# Side-chain replacements in a minibinder against a DUF6194 protein

The target is a DUF6194 domain-containing protein from Actinomycetes, with the sequence: MNAVTAESVVRHIVESFDGVHIVENAGDTFCFYGPDGDVDIARTLPFATVVTGDHYETVSRLDADGAYRLNIGLTKASYVERFGPAPTERDADGVLVTEADYTARDVLMPHPFYASQYWVGVVNPSPATFDLVRPLLVEAYEFAVRKYDNRTARAER

The starting design is a helical minibinder of 90 residues: MSEEEKLKELKKELFEAFKEAFKKAPKIIENPDISEEERKKRMEELKEAVRKVKEVAEKMGRDPIELFLLSFINFIPHEEIREELYKELQ

Co-folded model of the target and the binder:
Amino acid sequence: MNAVTAESVVRHIVESFDGVHIVENAGDTFCFYGPDGDVDIARTLPFATVVTGDHYETVSRLDADGAYRLNIGLTKASYVERFGPAPTERDADGVLVTEADYTARDVLMPHPFYASQYWVGVVNPSPATFDLVRPLLVEAYEFAVRKYDNRTARAER
Amino acid sequence: MSEEEKLKELKKELFEAFKEAFKKAPKIIENPDISEEERKKRMEELKEAVRKVKEVAEKMGRDPIELFLLSFINFIPHEEIREELYKELQ
């Protein structure tokens, strides 16, 4: 059985989609659609991220060896279809109040901070779970492409 | 205070600054019906929290833009607000 590592997830994304621009820092990887090889980080969101470690929050306990969370920015419709309405309540630390156990591995769940903006995450997906997540990566990528194309069309007018 | 103790205190200060920014961003994003005056007040409070992140990052010798990108909890998924905050980090 082959493990799904953070590195293998990033490789899959780069190999599966055209125009992916990767920014890496301190073990975190940000996947952008940037077909020109450059990304304006002030105006562009990544469509997926792979986060390791507990640098700024500890809610998913990513400090263990090999631990990572794959995060994916969904459309509202896709999020709502899977999880219902986005959460609106936050605890004292800003973490969204949901039914999810944010430390659970191999479970697709609302993003602990950005599910209100239709982000989801999975900590250390198994191969089977990653196969189920793959269509969400396609959707997020295509959404990013549409946003890029719309922005580019407006700038050229 | 030893260099190790100074760094530990800076990491705590950075962690708290991120938490403050993270608490404040949703108060704007998730409340579109507030008055323009109230929105401006909340945006200024968010900018103050982000300036604190910048200040602590600089004391640690780290690039604030890289910290902003590296920590998804401070990554604000709202383009217009991101643009304003990015200018603040410049």

In the starting complex, binder helix 1 lies across target loops bearing Tyr56, Arg90, Asp93, Phe113 and Tyr114. Helix 3 meets the target's strand residues Asn25 and Phe30, and helix 4 reaches its loop at Ala42 and Arg43. All structures and binding outcomes described here are computational estimates, and none has been measured. Each trial modifies the running best, initially the starting design, and is compared with it.

## Trial 1: Tyr86Met

Binder Tyr86, in helix 4, rests against target Ala42. Its replacement by methionine is likely a setback. The variant cannot be placed reliably on the target, which suggests that a flexible chain is a poor substitute for the broad ring.

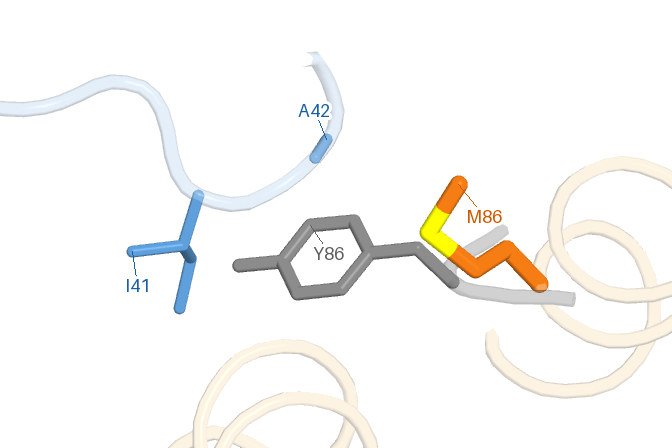
Tyr86Met beside target Ile41 and Ala42, with the old side chain gray, the new one orange and target residues blue. Throughout, dashed lines are the polar contacts of just the one model drawn; the text follows the consensus of the predictions, so the two can differ.

## Trial 2: Lys23Tyr

Binder Lys23, in helix 1, lies against target Asp93. There is reason to expect that Lys23Tyr makes binding weaker. No dependable arrangement of the complex emerges; a slender cation probably suits this acidic loop better than a bulky neutral ring.

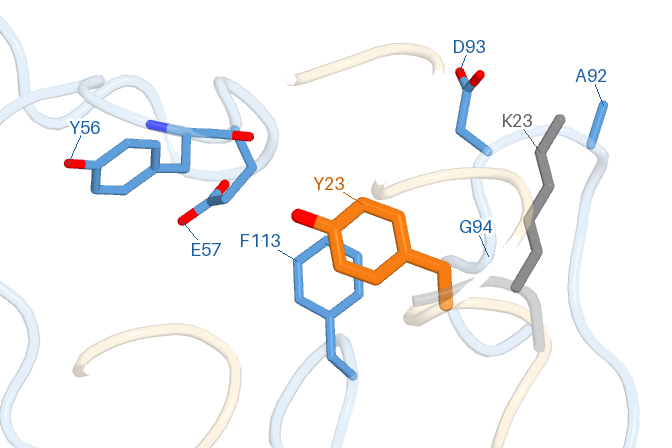
Lys23Tyr, laid onto the earlier pose, near target Ala92, Asp93 and Gly94.

## Trial 3: Leu70Glu

Leu70, in binder helix 3, touches target Asn25 and Phe30. The Leu70Glu replacement is predicted to compromise affinity. The binder's position becomes uncertain, plausibly because a carboxylate is costly to draw out of water and press against an aromatic surface.

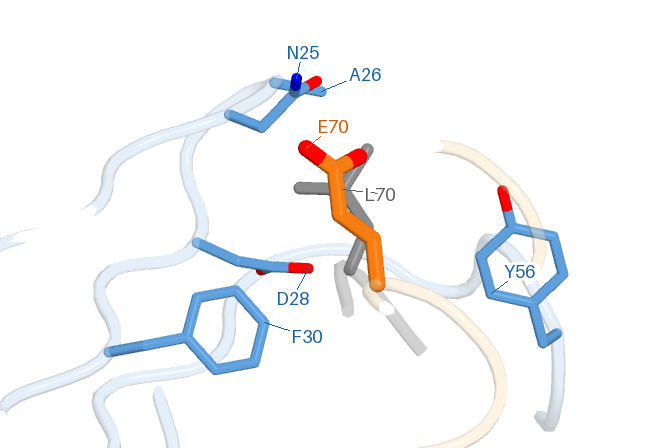
Leu70Glu, laid onto the earlier pose, near target Asn25, Asp28 and Phe30.

## Trial 4: Lys27Glu + Glu83Lys

Two binder charges are reversed: Lys27 in helix 1 has no lasting target contact, while Glu83 in helix 4 forms a salt bridge with target Arg43. In this mutant, predicted binding is diminished. The complex is no longer well defined. Repulsion between the new lysine and Arg43 is a reasonable explanation, although neither replacement is tested alone.

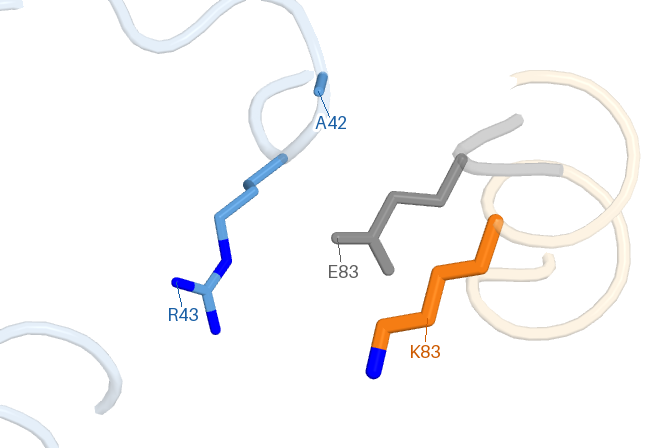
Glu83Lys beside target Ala42 and Arg43.

## Trial 5: Leu70Phe

Binder Leu70, against target Asn25 and Phe30, now becomes aromatic. What this does, by computation, is leave affinity about unchanged, and the starting design remains the running best. Phe70 retains only the Asn25 contact. Taken with the glutamate result, this suggests a position that accepts nonpolar residues without rewarding extra bulk.

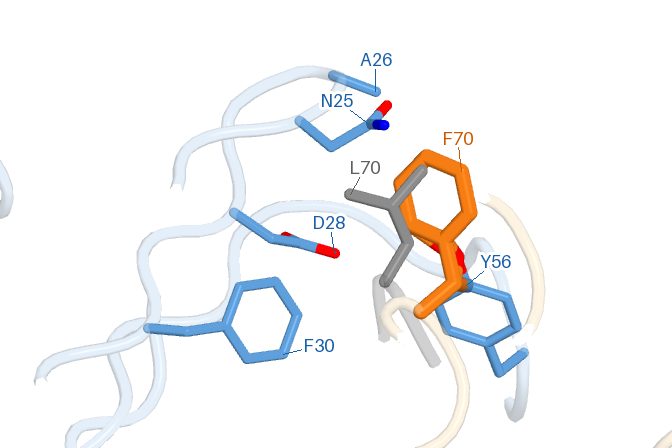
Leu70Phe near target Asn25, Asp28 and Phe30.

## Trial 6: Phe22Arg + Pro26Leu

In binder helix 1, Phe22 sits against target Phe113 and Tyr114, and Pro26 against target Arg90. Phe22Arg + Pro26Leu is likely a large improvement, and both replacements are carried forward.

Arg22 keeps the Phe113 contact and hydrogen-bonds to the backbone of target Tyr56, while Leu26 covers both Arg90 and Tyr114. Binder Ser71 loses its contact with Tyr56. Arginine offers reach and hydrogen-bond donors, and removing a mid-helix proline should steady the helix, but their shares of the gain cannot be separated.

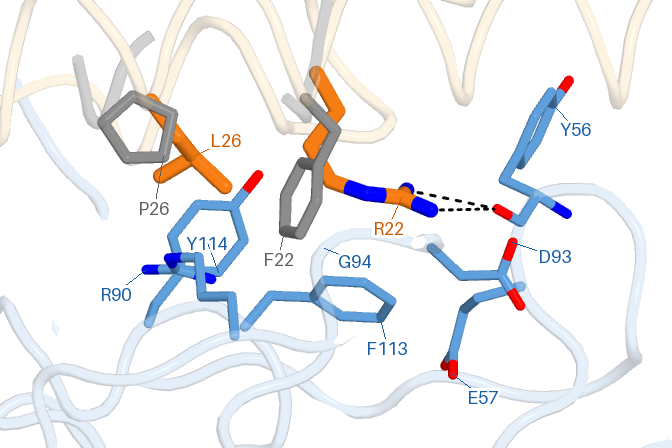
Phe22Arg + Pro26Leu among target Tyr56, Arg90, Phe113 and Tyr114.

## Trial 7: Phe18Arg + Arg22Lys

Phe18, in binder helix 1, leans on target Tyr56, whose backbone accepts the hydrogen bond from binder Arg22. There is reason to expect weaker binding from Phe18Arg + Arg22Lys.

Arg18 still touches Tyr56 and Lys22 still touches target Phe113, but the backbone bond disappears, as does a bond from binder Arg62 to Tyr56. The shorter reach of lysine, the loss of an aromatic partner for Tyr56, or both may be responsible.

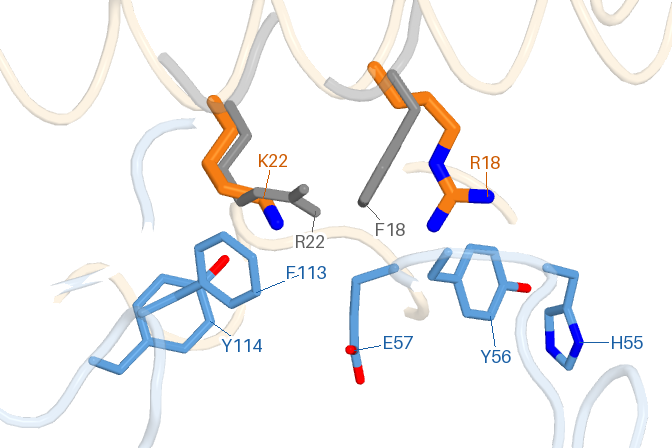
Phe18Arg + Arg22Lys near target His55, Tyr56 and Phe113.

## Trial 8: Arg62Leu + Phe68Asp

Both are binder loop positions: Arg62 hydrogen-bonds to target Tyr56, and Phe68 has no consistent partner on the target. The double replacement is predicted to reduce affinity.

Neither new residue engages the target steadily, although the backbone of binder Glu66 gains a hydrogen bond to target Asn25. The cost could come from the missing arginine or from adding negative charge near a site that already holds several acids.

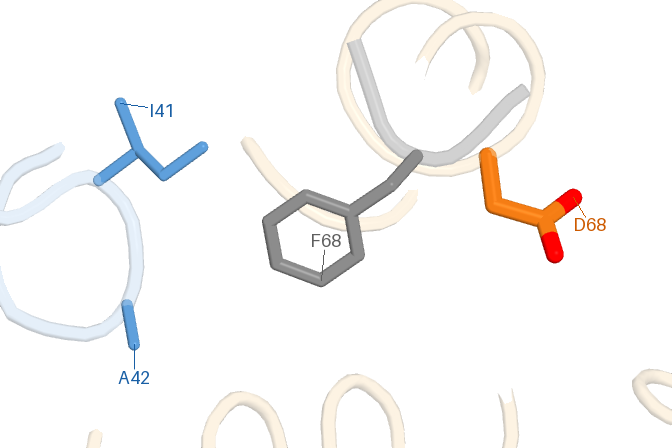
Phe68Asp, shown with target Ile41 and Ala42.

## Trial 9: Lys19Arg

Lys19, in binder helix 1, lies along target Asp93 and forms a salt bridge with it. In the Lys19Arg mutant, modelled binding is diminished. Arginine keeps the salt bridge but not the close packing, and binder Arg62 loses its bond to target Tyr56. Since charge is conserved, the fit in this particular complex may be the cause.

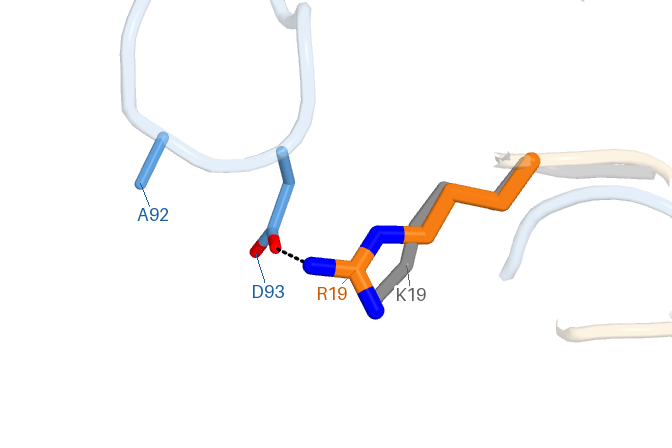
Lys19Arg beside target Ala92 and Asp93.

## Trial 10: Leu69Val + Phe72Met

In binder helix 3, Leu69 contacts target Ile41 and Phe72 only grazes target Tyr114. The computed effect of the pair is to keep affinity much as it was, and neither replacement is retained.

Val69 and Met72 reproduce those contacts. Binder Leu70 and Ser71 gain contacts with target Val23 and Tyr56, respectively, while binder Arg62 loses its hydrogen bond. That bond therefore seems dispensable, and modest nonpolar exchanges appear tolerable here.

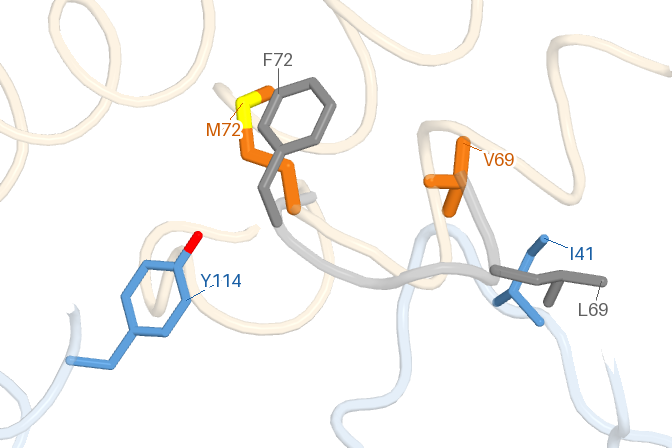
Leu69Val + Phe72Met near target Ile41 and Tyr114, with the old binder laid onto the new pose.

## Trial 11: Glu79Gln + Glu83Asp

Glu79 and Glu83, in binder helix 4, both form salt bridges with target Arg43. Glu79Gln + Glu83Asp is likely a wash, and the running best stands.

Asp83 preserves its bridge, while Gln79 stays against Arg43 and hydrogen-bonds to the backbone of target Ala42. Binder Arg82 gains bonds to the backbone of target Ile41 and Thr44. These additions may offset the lost charge pair.

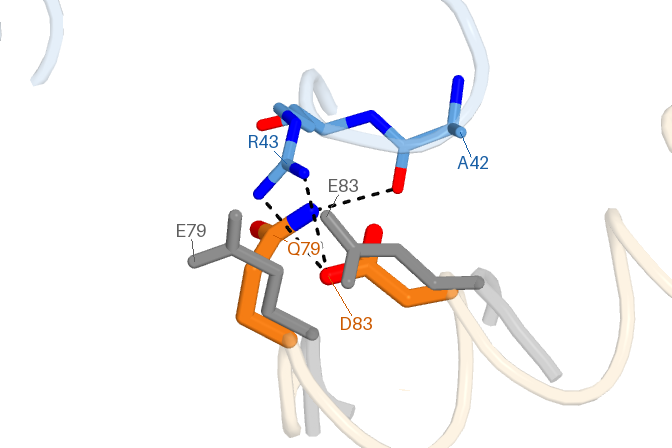
Glu79Gln + Glu83Asp beside target Ala42 and Arg43.

## Trial 12: Phe75Glu

Phe75, in binder helix 3, nestles against target Thr49, Tyr114 and Trp119. There is reason to expect that Phe75Glu makes binding far stronger, and the variant becomes the running best.

The binder shifts on the target. Glu75 forms a salt bridge with target Arg69, hydrogen-bonds to Tyr56, and lies against Val51 and Tyr56. Binder Phe68 now reaches target Ala26 and His55, and binder Ser71 bonds to target Asp28. In exchange, binder Arg62, Leu69 and Leu70 release target Tyr56, Ile41 and Phe30, respectively. Unlike the glutamate at position 70, this one finds a positive partner, which probably repays the cost of shedding water.

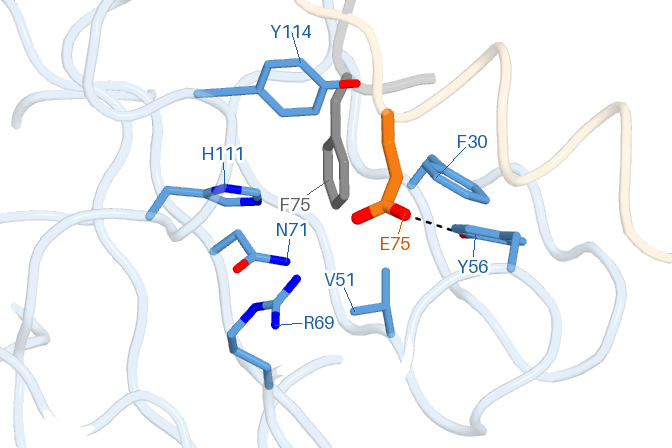
Phe75Glu among target Val51, Tyr56, Arg69 and Tyr114, with the old binder laid onto the new pose.

## Trial 13: Phe15Thr + Phe72Val

Binder Phe15, in helix 1, spans target Tyr56, Glu57 and Thr58, and binder Phe72 now also presses on Tyr56. The double replacement is predicted to compromise affinity severely.

Thr15 trades that packing for a hydrogen bond to the backbone of target His55, and Val72 merely brushes target Tyr114. Binder Phe68 and Ser71 lose their recently gained contacts, though others appear, including binder Leu69 with target Ile41. Stripping two large side chains from around Tyr56 is a likely cause, and both new residues are β-branched, which helices tend to disfavor.

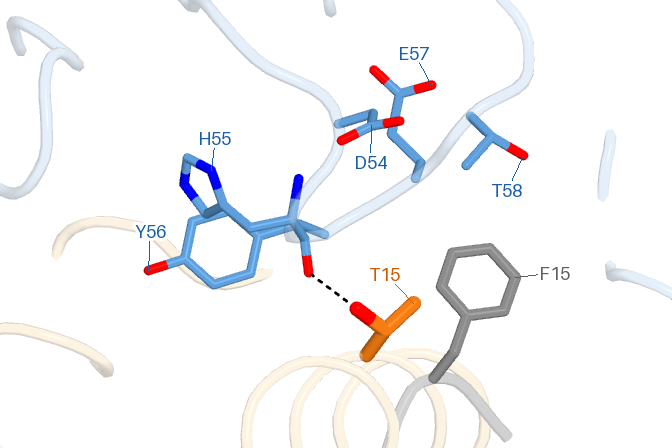
Phe15Thr beside the target loop from Asp54 to Thr58.

## Trial 14: Phe72Leu + Glu75Thr

Binder Phe72 and Glu75 both contact target Tyr56, and Glu75 also pairs with target Arg69. In this mutant, expected binding is diminished.

Leu72 makes no persistent contact, and Thr75 rests on target Tyr114 without the salt bridge or hydrogen bond. Binder Phe15 gains a contact with target His55. The result is consistent with a need for the carboxylate, although the lost ring may also contribute.

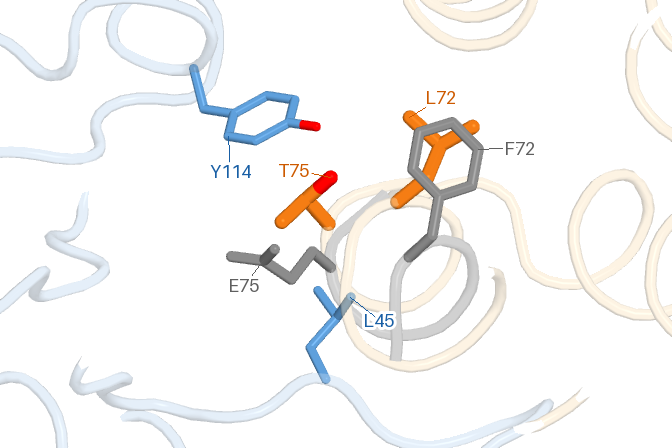
Phe72Leu + Glu75Thr near target Leu45 and Tyr114, with the old binder laid onto the new pose.

## Trial 15: Leu26Pro + Arg82Pro

Binder Leu26 covers target Arg90 and Tyr114, while Arg82, in binder helix 4, bonds to the backbone of target Ile41 and Thr44. What the two prolines do is lower predicted affinity sharply. No trustworthy binding geometry remains. Proline lacks the amide hydrogen that a helix uses, so either replacement could distort the scaffold as well as remove contacts.

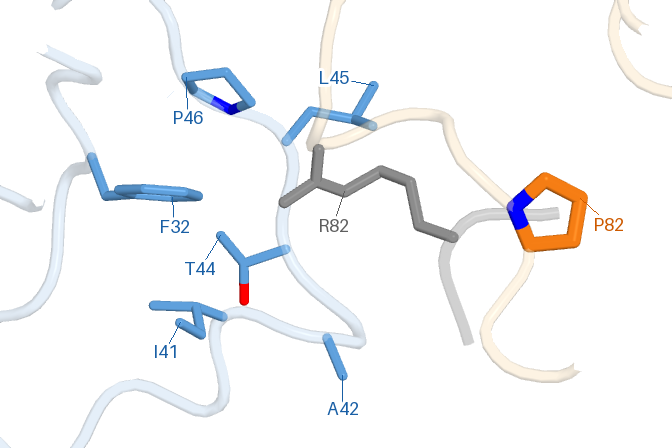
Arg82Pro, laid onto the earlier pose, near target Ile41, Thr44 and Leu45.

## Trial 16: Phe15Leu + Phe68Gly

Binder Phe15 lies on target Tyr56, Glu57 and Thr58, and binder loop residue Phe68 on target Ala26 and His55. Phe15Leu + Phe68Gly is likely an improvement, and both replacements enter the running best.

Leu15 holds Tyr56 and Thr58, whereas Gly68 only skims the surface. Binder Glu75 gains hydrogen bonds to target Asn71 and His111, despite approaching the like-charged target Glu57. Less bulk may let the binder settle more favorably, though neither replacement can be credited alone.

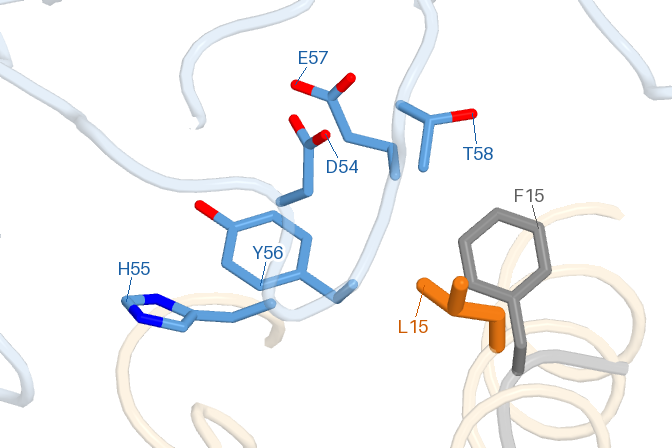
Phe15Leu beside target Tyr56, Glu57 and Thr58.

## Trial 17: Lys19Arg + Ile65Val

Binder Lys19 packs and pairs with target Asp93, and binder loop residue Ile65 bonds through its backbone to target Asn25. There is reason to expect binding that is neither stronger nor weaker, so the pair is not adopted.

Both new residues keep these contacts, although binder Glu75 loses its bond to target Asn71. A backbone bond should be fairly indifferent to so small a change. Arg19 retains the packing it lacks in trial 9, which may explain why it is tolerated here.

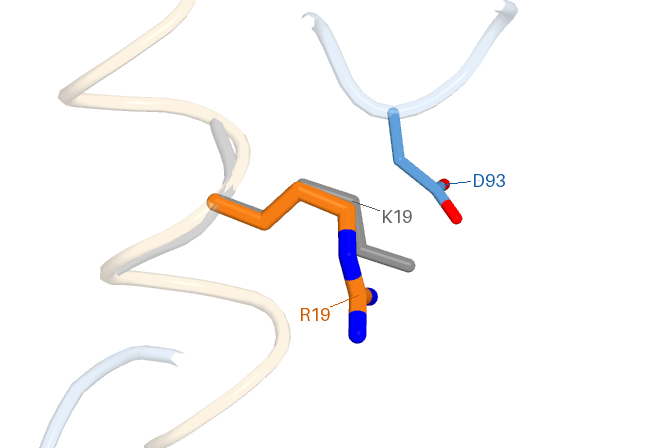
Lys19Arg beside target Asp93.

## The resulting design and what the target favors

The best design overall is that of trial 16, which carries Phe15Leu + Phe22Arg + Pro26Leu + Phe68Gly + Phe75Glu. Its interface is modelled with confidence, and it is predicted to bind far better than the start. Its sequence is: MSEEEKLKELKKELLEAFKEARKKALKIIENPDISEEERKKRMEELKEAVRKVKEVAEKMGRDPIELGLLSFINEIPHEEIREELYKELQ

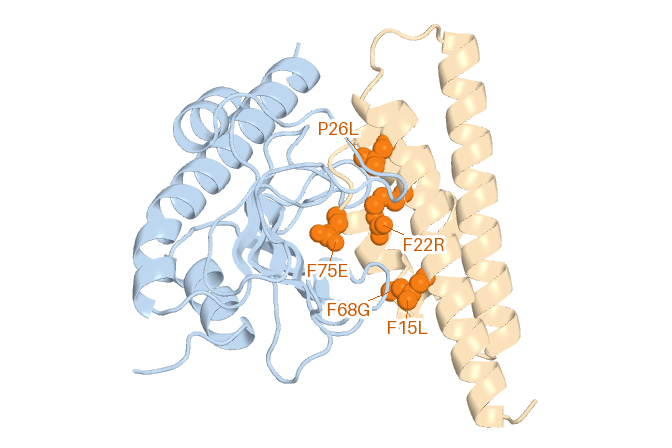
The final complex, with the target pale blue, the binder pale orange and side chains that differ from the start as orange spheres.

The predictions favor a glutamate at binder position 75, facing target Arg69, Asn71, His111 and Tyr56; this is the only large gain traced to a single replacement. Around target Tyr56 they favor substantial nonpolar side chains, supplied by binder Leu15, Phe18 and Phe72, with Arg22 bonding to the target backbone. Leucine at binder position 26 and glycine at 68 also belong to the preferred set, although the evidence for all six comes from paired replacements.

Elsewhere, the predictions favor complementary charges: binder lysines 19 and 23 beside target Asp93, and an acid at binder position 83 opposite target Arg43. They also favor a nonpolar residue at binder position 70 and tyrosine at 86. They argue against prolines within the contacting helices, small β-branched residues at 15 and 72 together, and charges that lack an opposite partner on the target.